Scientist: The target is a translation elongation factor EFTu-like domain-containing protein, with this sequence: MVEEKEDKKDQPKTEPKADKQPEGKAIGKISHYFGKLGVGIVELTGGLKVGDKIAILGATTDIEQTVESLELDHKSVEEAKSGDAIGLKVKDKTREGDTVYKL

The starting binder is a 118-residue nanobody: QWQLVESGGGLVQAGGSLRLSCTASGFTVNKYLMGWYRQTAGNEREWVAFIYEDILIEYADSVKGRFTISRDNAKNTVYLQMNSLKPEDTAVYYCAAERSNDDDDLHWGQGTPVTVSS

The predicted pose of the binder on its target:
């Protein structure tokens, strides 16, 4: 008698397909996510403004959204530039290492 | 071993002020999300204020404009300045630190009681 056993151990989670390409320029990476606040900390390598359209992509992350708010120096700002670390309001969970693209 | 020790609670009249302190050991407060929570009898702990590095500060709506979170890195201490206190602010106040990028991985102090009398 053959019994089917649950052999789907902790296989790698669904990842972005190898052929999924971001349409925009990479402008930063998520360094922390604070779920209580809905905020990702982004270390910027390019400019970003309130109103920009972005994608956040990673192994478990696939978000597209408009930038509604940015926080730097403990206050709201309208824009930030390469070299800044900023708080970004995100619509869903992100993880350390996810890449932010400006679309 | 991470430790958080709160102090500064007590009895105060409505309209008064208190400053709570939270001194950390085992880690540096400026590298982690630090926060204040409060708990009334029969209720869950609710967040009050958060501070992270030189990037963000957030307050619960119920305390905006009255409470101020701040940090003294040399003393490895986080403060909560509570002004214009109301009887509804009566609670045990807890300092917390987020140990990792996981919301459920909080480290707590033992709490400091605050009573605001009318």
């Amino acid at each position: 008698m053959v019994e089917e056993k649950e052999d789907k151990k902790d296989q790698p989670k669904t990842e972005p397909k190898a052929d999924k390409q971001p349409e925009g320029k990479a402008i930063g990476k998520i360094s922390h996510y604070f779920g209580k606040l809905g905020v990702g900390i982004v270390e910027l390598t390019g400019g970003l403004k309130v109103g920009d359209k972005i994608a956040i992509l990673g192994a478990t992350t696939d978000i597209e959204q408009t930038v509604e708010s940015l926080e730097l120096d403990h206050k709201s700002v309208e824009e930030a530039k390469s070299g800044d670390a900023i708080g970004l309001k995100v619509k869903d969970k992100t993880r350390e290492g996810d890449t932010v693209y400006k679309l | 071993q991470w430790q958080l020790v709160e102090s500064g609670g007590g009895l105060v009249q409505a309209g008064g002020s208190l400053r709570l302190s939270c001194t950390a050991s085992g880690f540096t407060v400026n590298k982690y999300l630090m926060g204040w929570y409060r708990q009334t009898a029969g209720n869950e702990r609710e967040w009050v204020a958060f501070i992270y590095e030189d990037i963000l500060i957030e307050y619960a709506d119920s305390v905006k404009g009255r409470f101020t979170i701040s940090r003294d890195n040399a003393k490895n201490t986080v403060y909560l300045q509570m002004n214009s206190l109301k009887p509804e602010d009566t609670a045990v106040y807890y300092c917390a630190a987020e140990r990792s990028n996981d919301d459920d991985d909080l480290h707590w102090g033992q709490g400091t009681p605050v009573t605001v009398s009318s």

How does it sit on the target?

Colleague: Mostly through CDR2. Numbering sequentially along each chain, not by an antibody scheme, binder Y52, I55 and L56 cover a strand surface that includes target F34, V39, I41 and A85, while the CDR2 backbone hydrogen-bonds to target E71, D73 and H74. In CDR1, L33 rests on target F34, framework residues meet target K36 and L37, and N101 in CDR3 bonds around target H32. All these structures are computed, and the binding outcomes drawn from them are predictions, not measurements.

Scientist: That design is our first incumbent. What happens to binding when it carries I57A?

Colleague: Binding is predicted to improve, so I57A is carried forward. Alanine at this CDR2 position keeps the backbone hydrogen bond to target E71 and the contact with target H74. Binder L56 gains target I41 and binder L106 gains target K36, though binder E98 and N101 lose contacts. A smaller side chain may let the neighbouring leucine settle better.

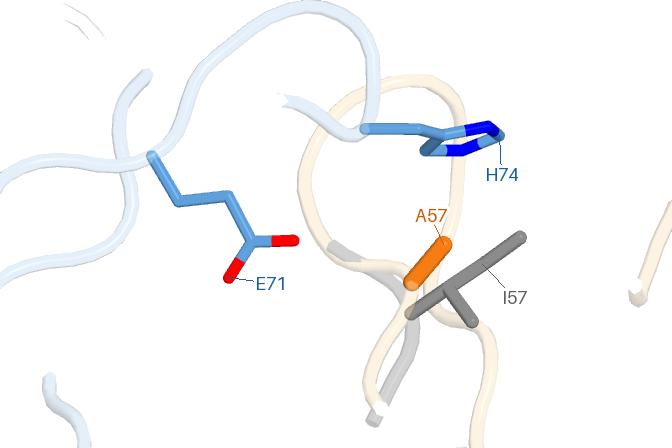
I57A beside target E71 and H74, with the old side chain gray, the new one orange and target residues blue. In every panel, a dashed line is a polar contact in that particular model; some don't hold up in repeat predictions, and the text doesn't count them.

Scientist: Is binding lost with L33V+E98Y?

Colleague: Yes, predicted binding declines sharply. The shorter valine keeps target F34 but no longer reaches L37. In CDR3, E98 only grazes target F34 and K36, and tyrosine finds no stable contact. Binder L106 also leaves target K36. Lost hydrophobic coverage is a plausible cause, but neither edit can be blamed alone.

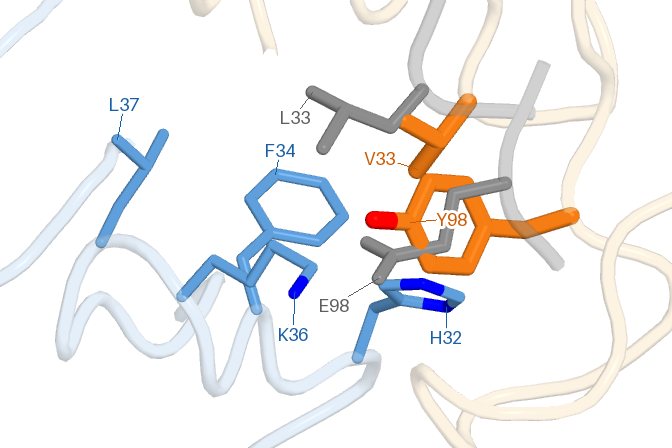
L33V+E98Y with target H32, F34, K36 and L37.

Scientist: Here's a claim: L33Y binds better than the incumbent. Agree or disagree?

Colleague: Disagree; it's predicted to bind worse. Tyrosine also keeps target F34 and loses L37. Binder Y52 loses its hydrogen bond to target H32, which binder N101 now touches, and binder L106 leaves target K36. Leucine seems better shaped to span F34 and L37 on the target.

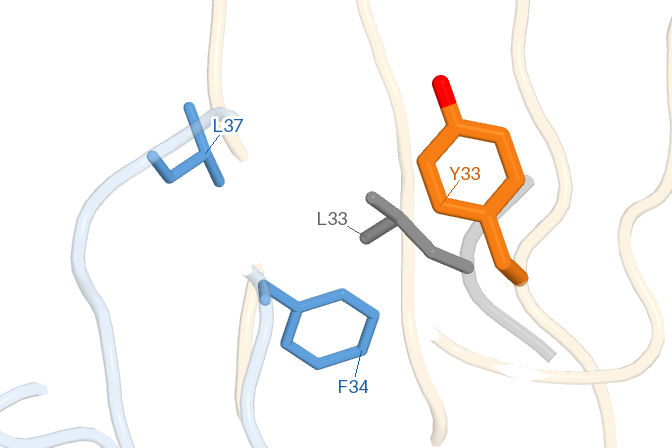
L33Y with target F34 and L37.

Scientist: I'm worried I55L might wreck binding. Should I be?

Colleague: Yes, binding is predicted to worsen greatly. This CDR2 isoleucine lies against target I41, A85 and I86. Leucine loses target I86, while the backbone bond to target H74 survives and binder D103 gains target G35. The two side chains are isomers, so the branch position probably matters to the fit.

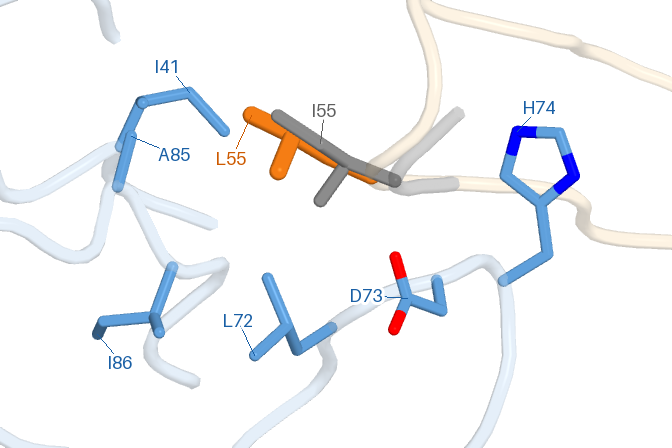
I55L, with the old binder laid onto the new pose, near target I41, H74, A85 and I86.

Scientist: Tell me what Y52F+L106E does to affinity.

Colleague: It raises predicted affinity, and both edits join the incumbent. Phenylalanine gives up the hydrogen bond to target H32 but keeps its ring against H32, F34 and I41. In CDR3, glutamate turns a packing contact with target K36 into a salt bridge. Binder S100 and N101 gain hydrogen bonds to the target Y33 backbone, and binder S100 also bonds to target E96. Charge pairing and a better-seated CDR3 could both help, but this round doesn't separate the edits.

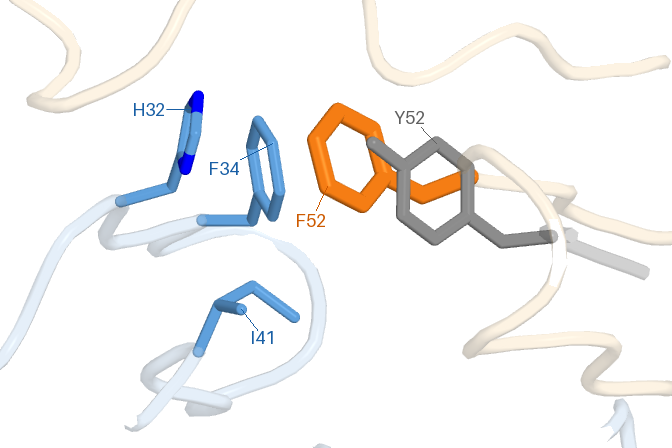
Y52F with target H32, F34 and I41.

Scientist: Would R99E+D105N outcompete the incumbent for the target?

Colleague: Plausibly not; the predictions look evenly matched, so the incumbent stays. In CDR3, position 99 only brushes target F34 with either charge, and 105 has no lasting contact before or after. A new salt bridge from binder D102 to target K93 brings no evident benefit.

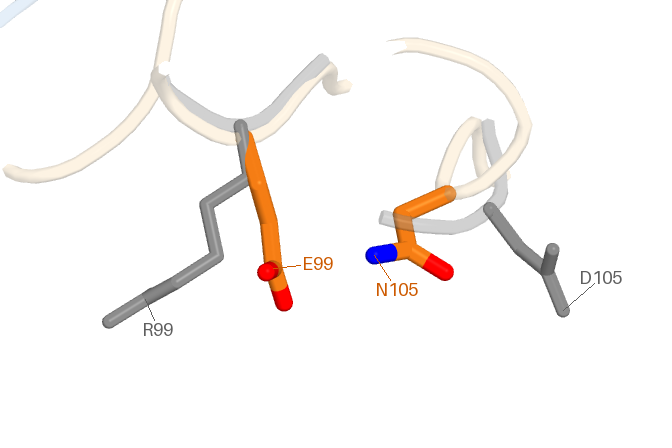
R99E+D105N, with no target residue close enough to be drawn.

Scientist: What happens to binding with L56T+S100E?

Colleague: It's expected to deteriorate badly. In the incumbent, L56 covers target V39, I41 and E71, while S100 fits against target H32 and F34 and bonds to Y33 and E96. The variant can't be placed reliably, so its contacts are unknown. Threonine may cover too little hydrophobic surface, or glutamate may repel target E96, but both are conjecture.

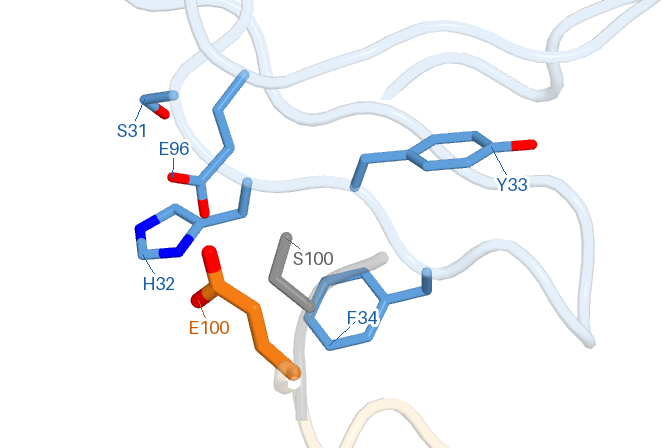
S100E with target S31, H32, Y33, F34 and E96.

Scientist: Do we lose binding with I51S+N101Y?

Colleague: Yes, modelled binding declines. Serine in CDR2 keeps little of isoleucine's contact with target H74. Binder N101 bonds to the backbone of target Y33, T94 and E96, whereas tyrosine merely skims Y33 and E96. Either loss could outweigh the backbone bond that binder L56 gains to target H74.

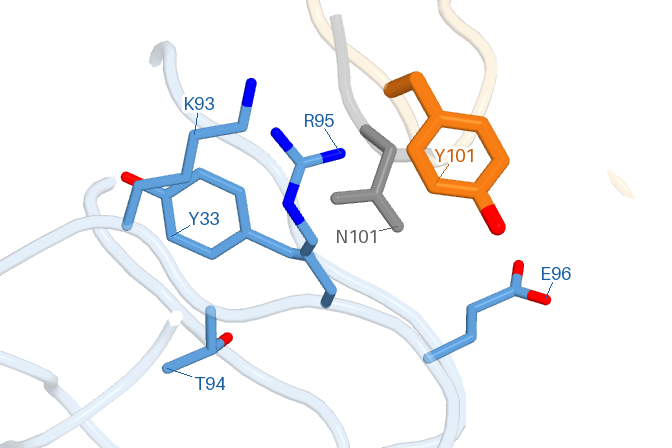
N101Y with target Y33, K93, T94, R95 and E96.

Scientist: Suppose I claim K31D+E53R is a better binder than the incumbent. Do you agree?

Colleague: I agree, it's predicted to bind better, and both edits are kept. The edited residues' contacts don't explain it: CDR1 position 31 has no stable contact either way, and CDR2 position 53 keeps its backbone bond to target H74. Elsewhere, binder E98 gains packing with target F34 and a hydrogen bond to the G35 backbone, so the effect may be indirect.

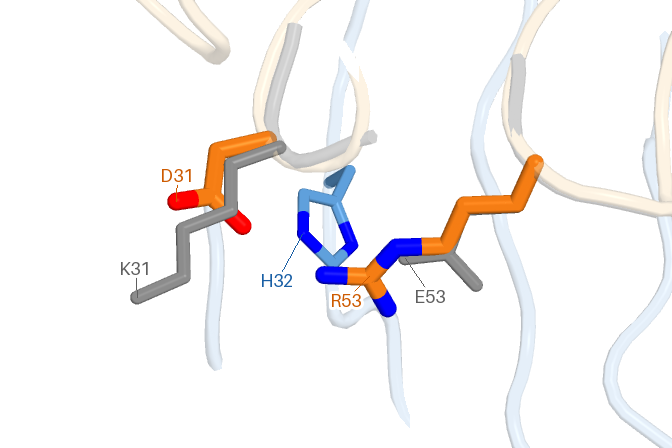
K31D+E53R with target H32.

Scientist: Should I worry that A57I might wreck binding?

Colleague: Yes, binding is predicted to worsen, so alanine stays. Restoring isoleucine preserves the contacts with target E71 and H74, but binder L56 loses target I41. That mirrors the first round and supports the idea that a small residue here helps its neighbour pack.

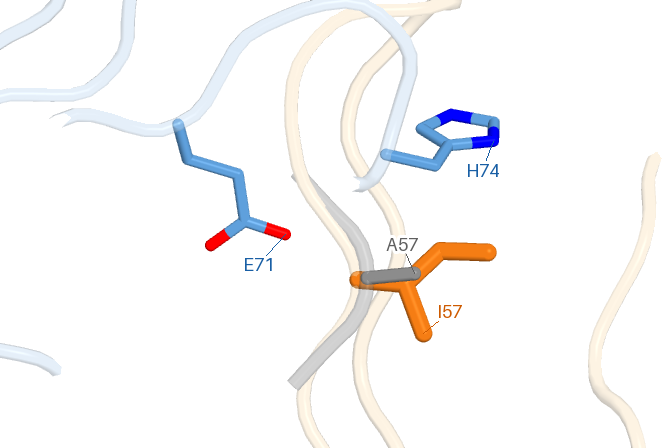
A57I with target E71 and H74.

Scientist: Tell me how L56W affects affinity.

Colleague: It lowers the expected affinity. Tryptophan keeps target V39 and E71 and extends to G87, L88 and K89, but gives up I41. Binder A57 loses its bond to target E71, and contacts around target L37 and V39 reshuffle. The bulky ring touches more residues, yet apparently disturbs a better fit.

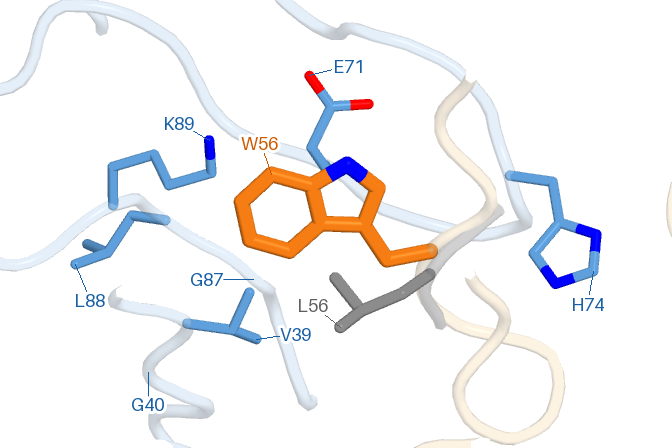
L56W with target V39, E71, G87, L88 and K89.

Scientist: Would E106V beat the incumbent to the target?

Colleague: Plausibly not; they're predicted to be about even, and glutamate stays. Valine loses the salt bridge and hardly reaches target K36. Binder E98 pairs with that lysine instead, leaving target F34 and G35, so one acidic residue may be covering for the other.

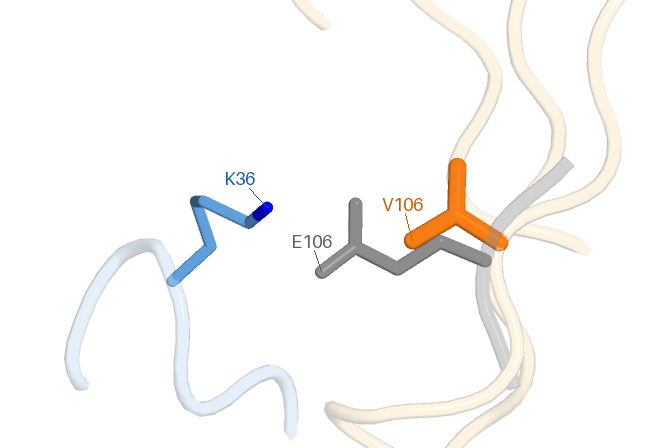
E106V with target K36.

Scientist: What happens when the binder carries D103Y?

Colleague: Predicted binding stays level, so the edit isn't kept. This CDR3 aspartate only grazes target G35, while tyrosine hydrogen-bonds to target E96. Binder E98 gains a salt bridge to target K36 and binder N101 adds contacts, but binder E98 and S100 come off target F34. The gains and losses may cancel.

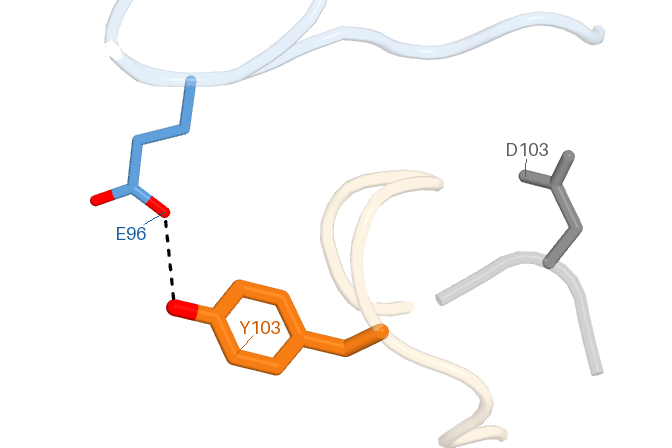
D103Y, with the old binder laid onto the new pose, near target E96.

Scientist: Is binding lost with I55W+E98V?

Colleague: Yes, it falls steeply in the prediction. Tryptophan keeps isoleucine's partners and spreads onto target E71, D73, H74 and G87. However, binder I51 and R53 lose target H74, and binder D54 trades its backbone bond with target D73 for one to H74. Valine keeps target K36 but loses F34 and glutamate's hydrogen bonds. Crowding in CDR2 and lost polar contacts in CDR3 could each contribute.

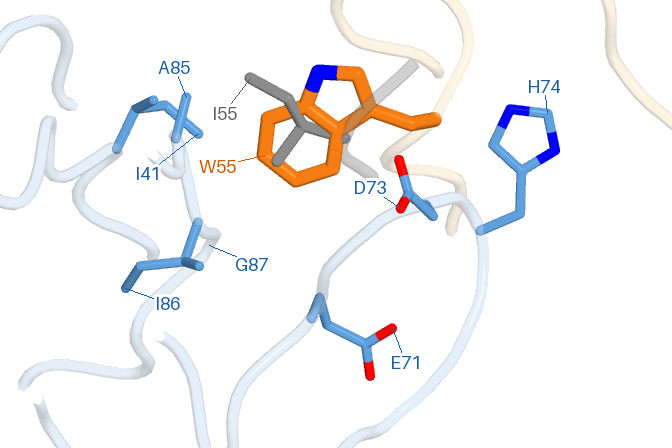
I55W with target I41, E71, D73, H74, A85, I86 and G87.

Scientist: Agree or disagree: S100N binds better than the incumbent.

Colleague: Disagree; it's computed to be about equal, and serine stays. Asparagine holds target H32 and the Y33 backbone but drops F34 and E96. Binder L56 picks up target F34, while binder E98 and N101 shed some contacts. Another compact, neutral polar residue seems acceptable here.

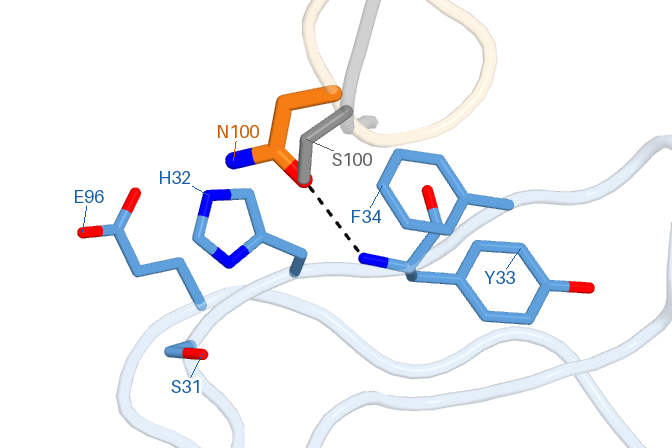
S100N with target S31, H32, Y33, F34 and E96.

Scientist: I'm concerned L33M+F50W might spoil binding. Should I be?

Colleague: Yes, binding is predicted to weaken. Methionine still touches target F34 and L37, and tryptophan in CDR2 still touches target L37. The losses lie elsewhere: binder L56 leaves target I41, and binder E58 leaves target L37. One or both replacements may shift the surrounding packing.

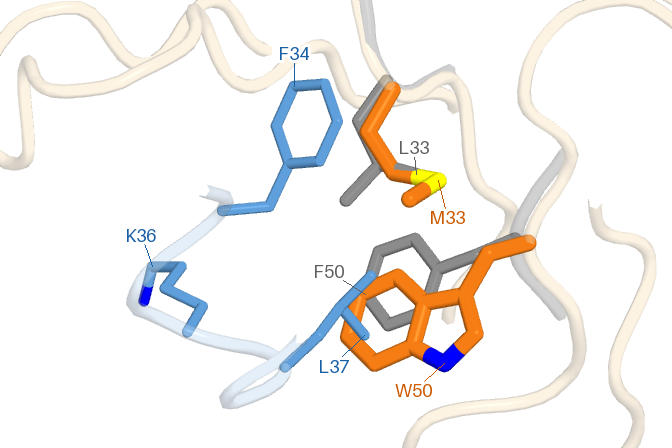
L33M+F50W with target F34, K36 and L37.

Scientist: Tell me what D103E does to affinity.

Colleague: It leaves predicted affinity essentially unchanged, so the incumbent stands. The longer side chain rests on target G35, which aspartate only brushes. With the charge the same, that contact apparently adds little.

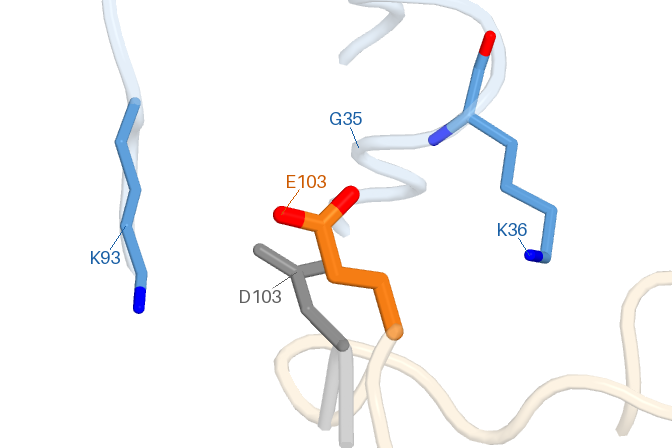
D103E with target G35, K36 and K93.

Scientist: Which design is best overall?

Colleague: The one carrying K31D+Y52F+E53R+I57A+L106E. It's predicted to bind far better than the start, with a confidently modelled interface. Its sequence is: QWQLVESGGGLVQAGGSLRLSCTASGFTVNDYLMGWYRQTAGNEREWVAFIFRDILAEYADSVKGRFTISRDNAKNTVYLQMNSLKPEDTAVYYCAAERSNDDDDEHWGQGTPVTVSS

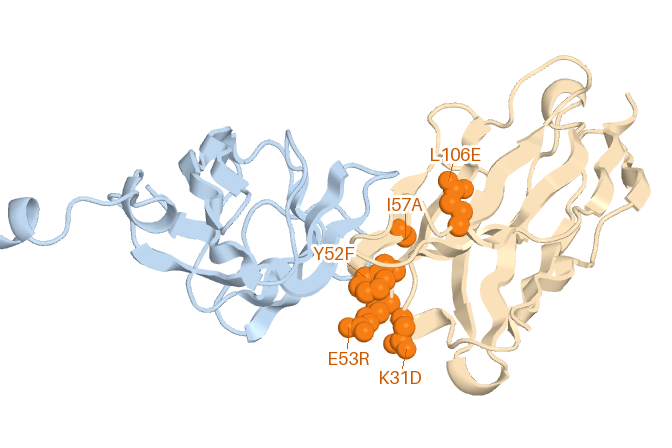
The whole final complex, with the target pale blue, the binder pale orange and side chains that differ from the start as orange spheres.

Scientist: So what does this target want from a binder?

Colleague: The predictions favor a closely fitted hydrophobic CDR2 whose backbone bonds to the target loop from E71 to H74. That means an aromatic ring at binder 52 against target H32, F34 and I41, isoleucine at 55 against target I41, A85 and I86, leucine at 56 across target V39 and I41, and a small alanine at 57. Alongside, they favor leucine at binder 33 spanning target F34 and L37.

In CDR3 they favor polar partners: serine or asparagine at 100, probably asparagine at 101, and an acidic residue near target K36, apparently from either 106 or 98. Binder positions 99, 103 and 105 tolerate the edits tried, while binder D31 and R53 are supported only as a pair.

They argue against adding bulk at binder 33, 56 or 57, and against even a subtle change of shape at 55. Avoid buying extra contacts at the cost of the CDR2 backbone bonds or the fit of binder L56 against target I41.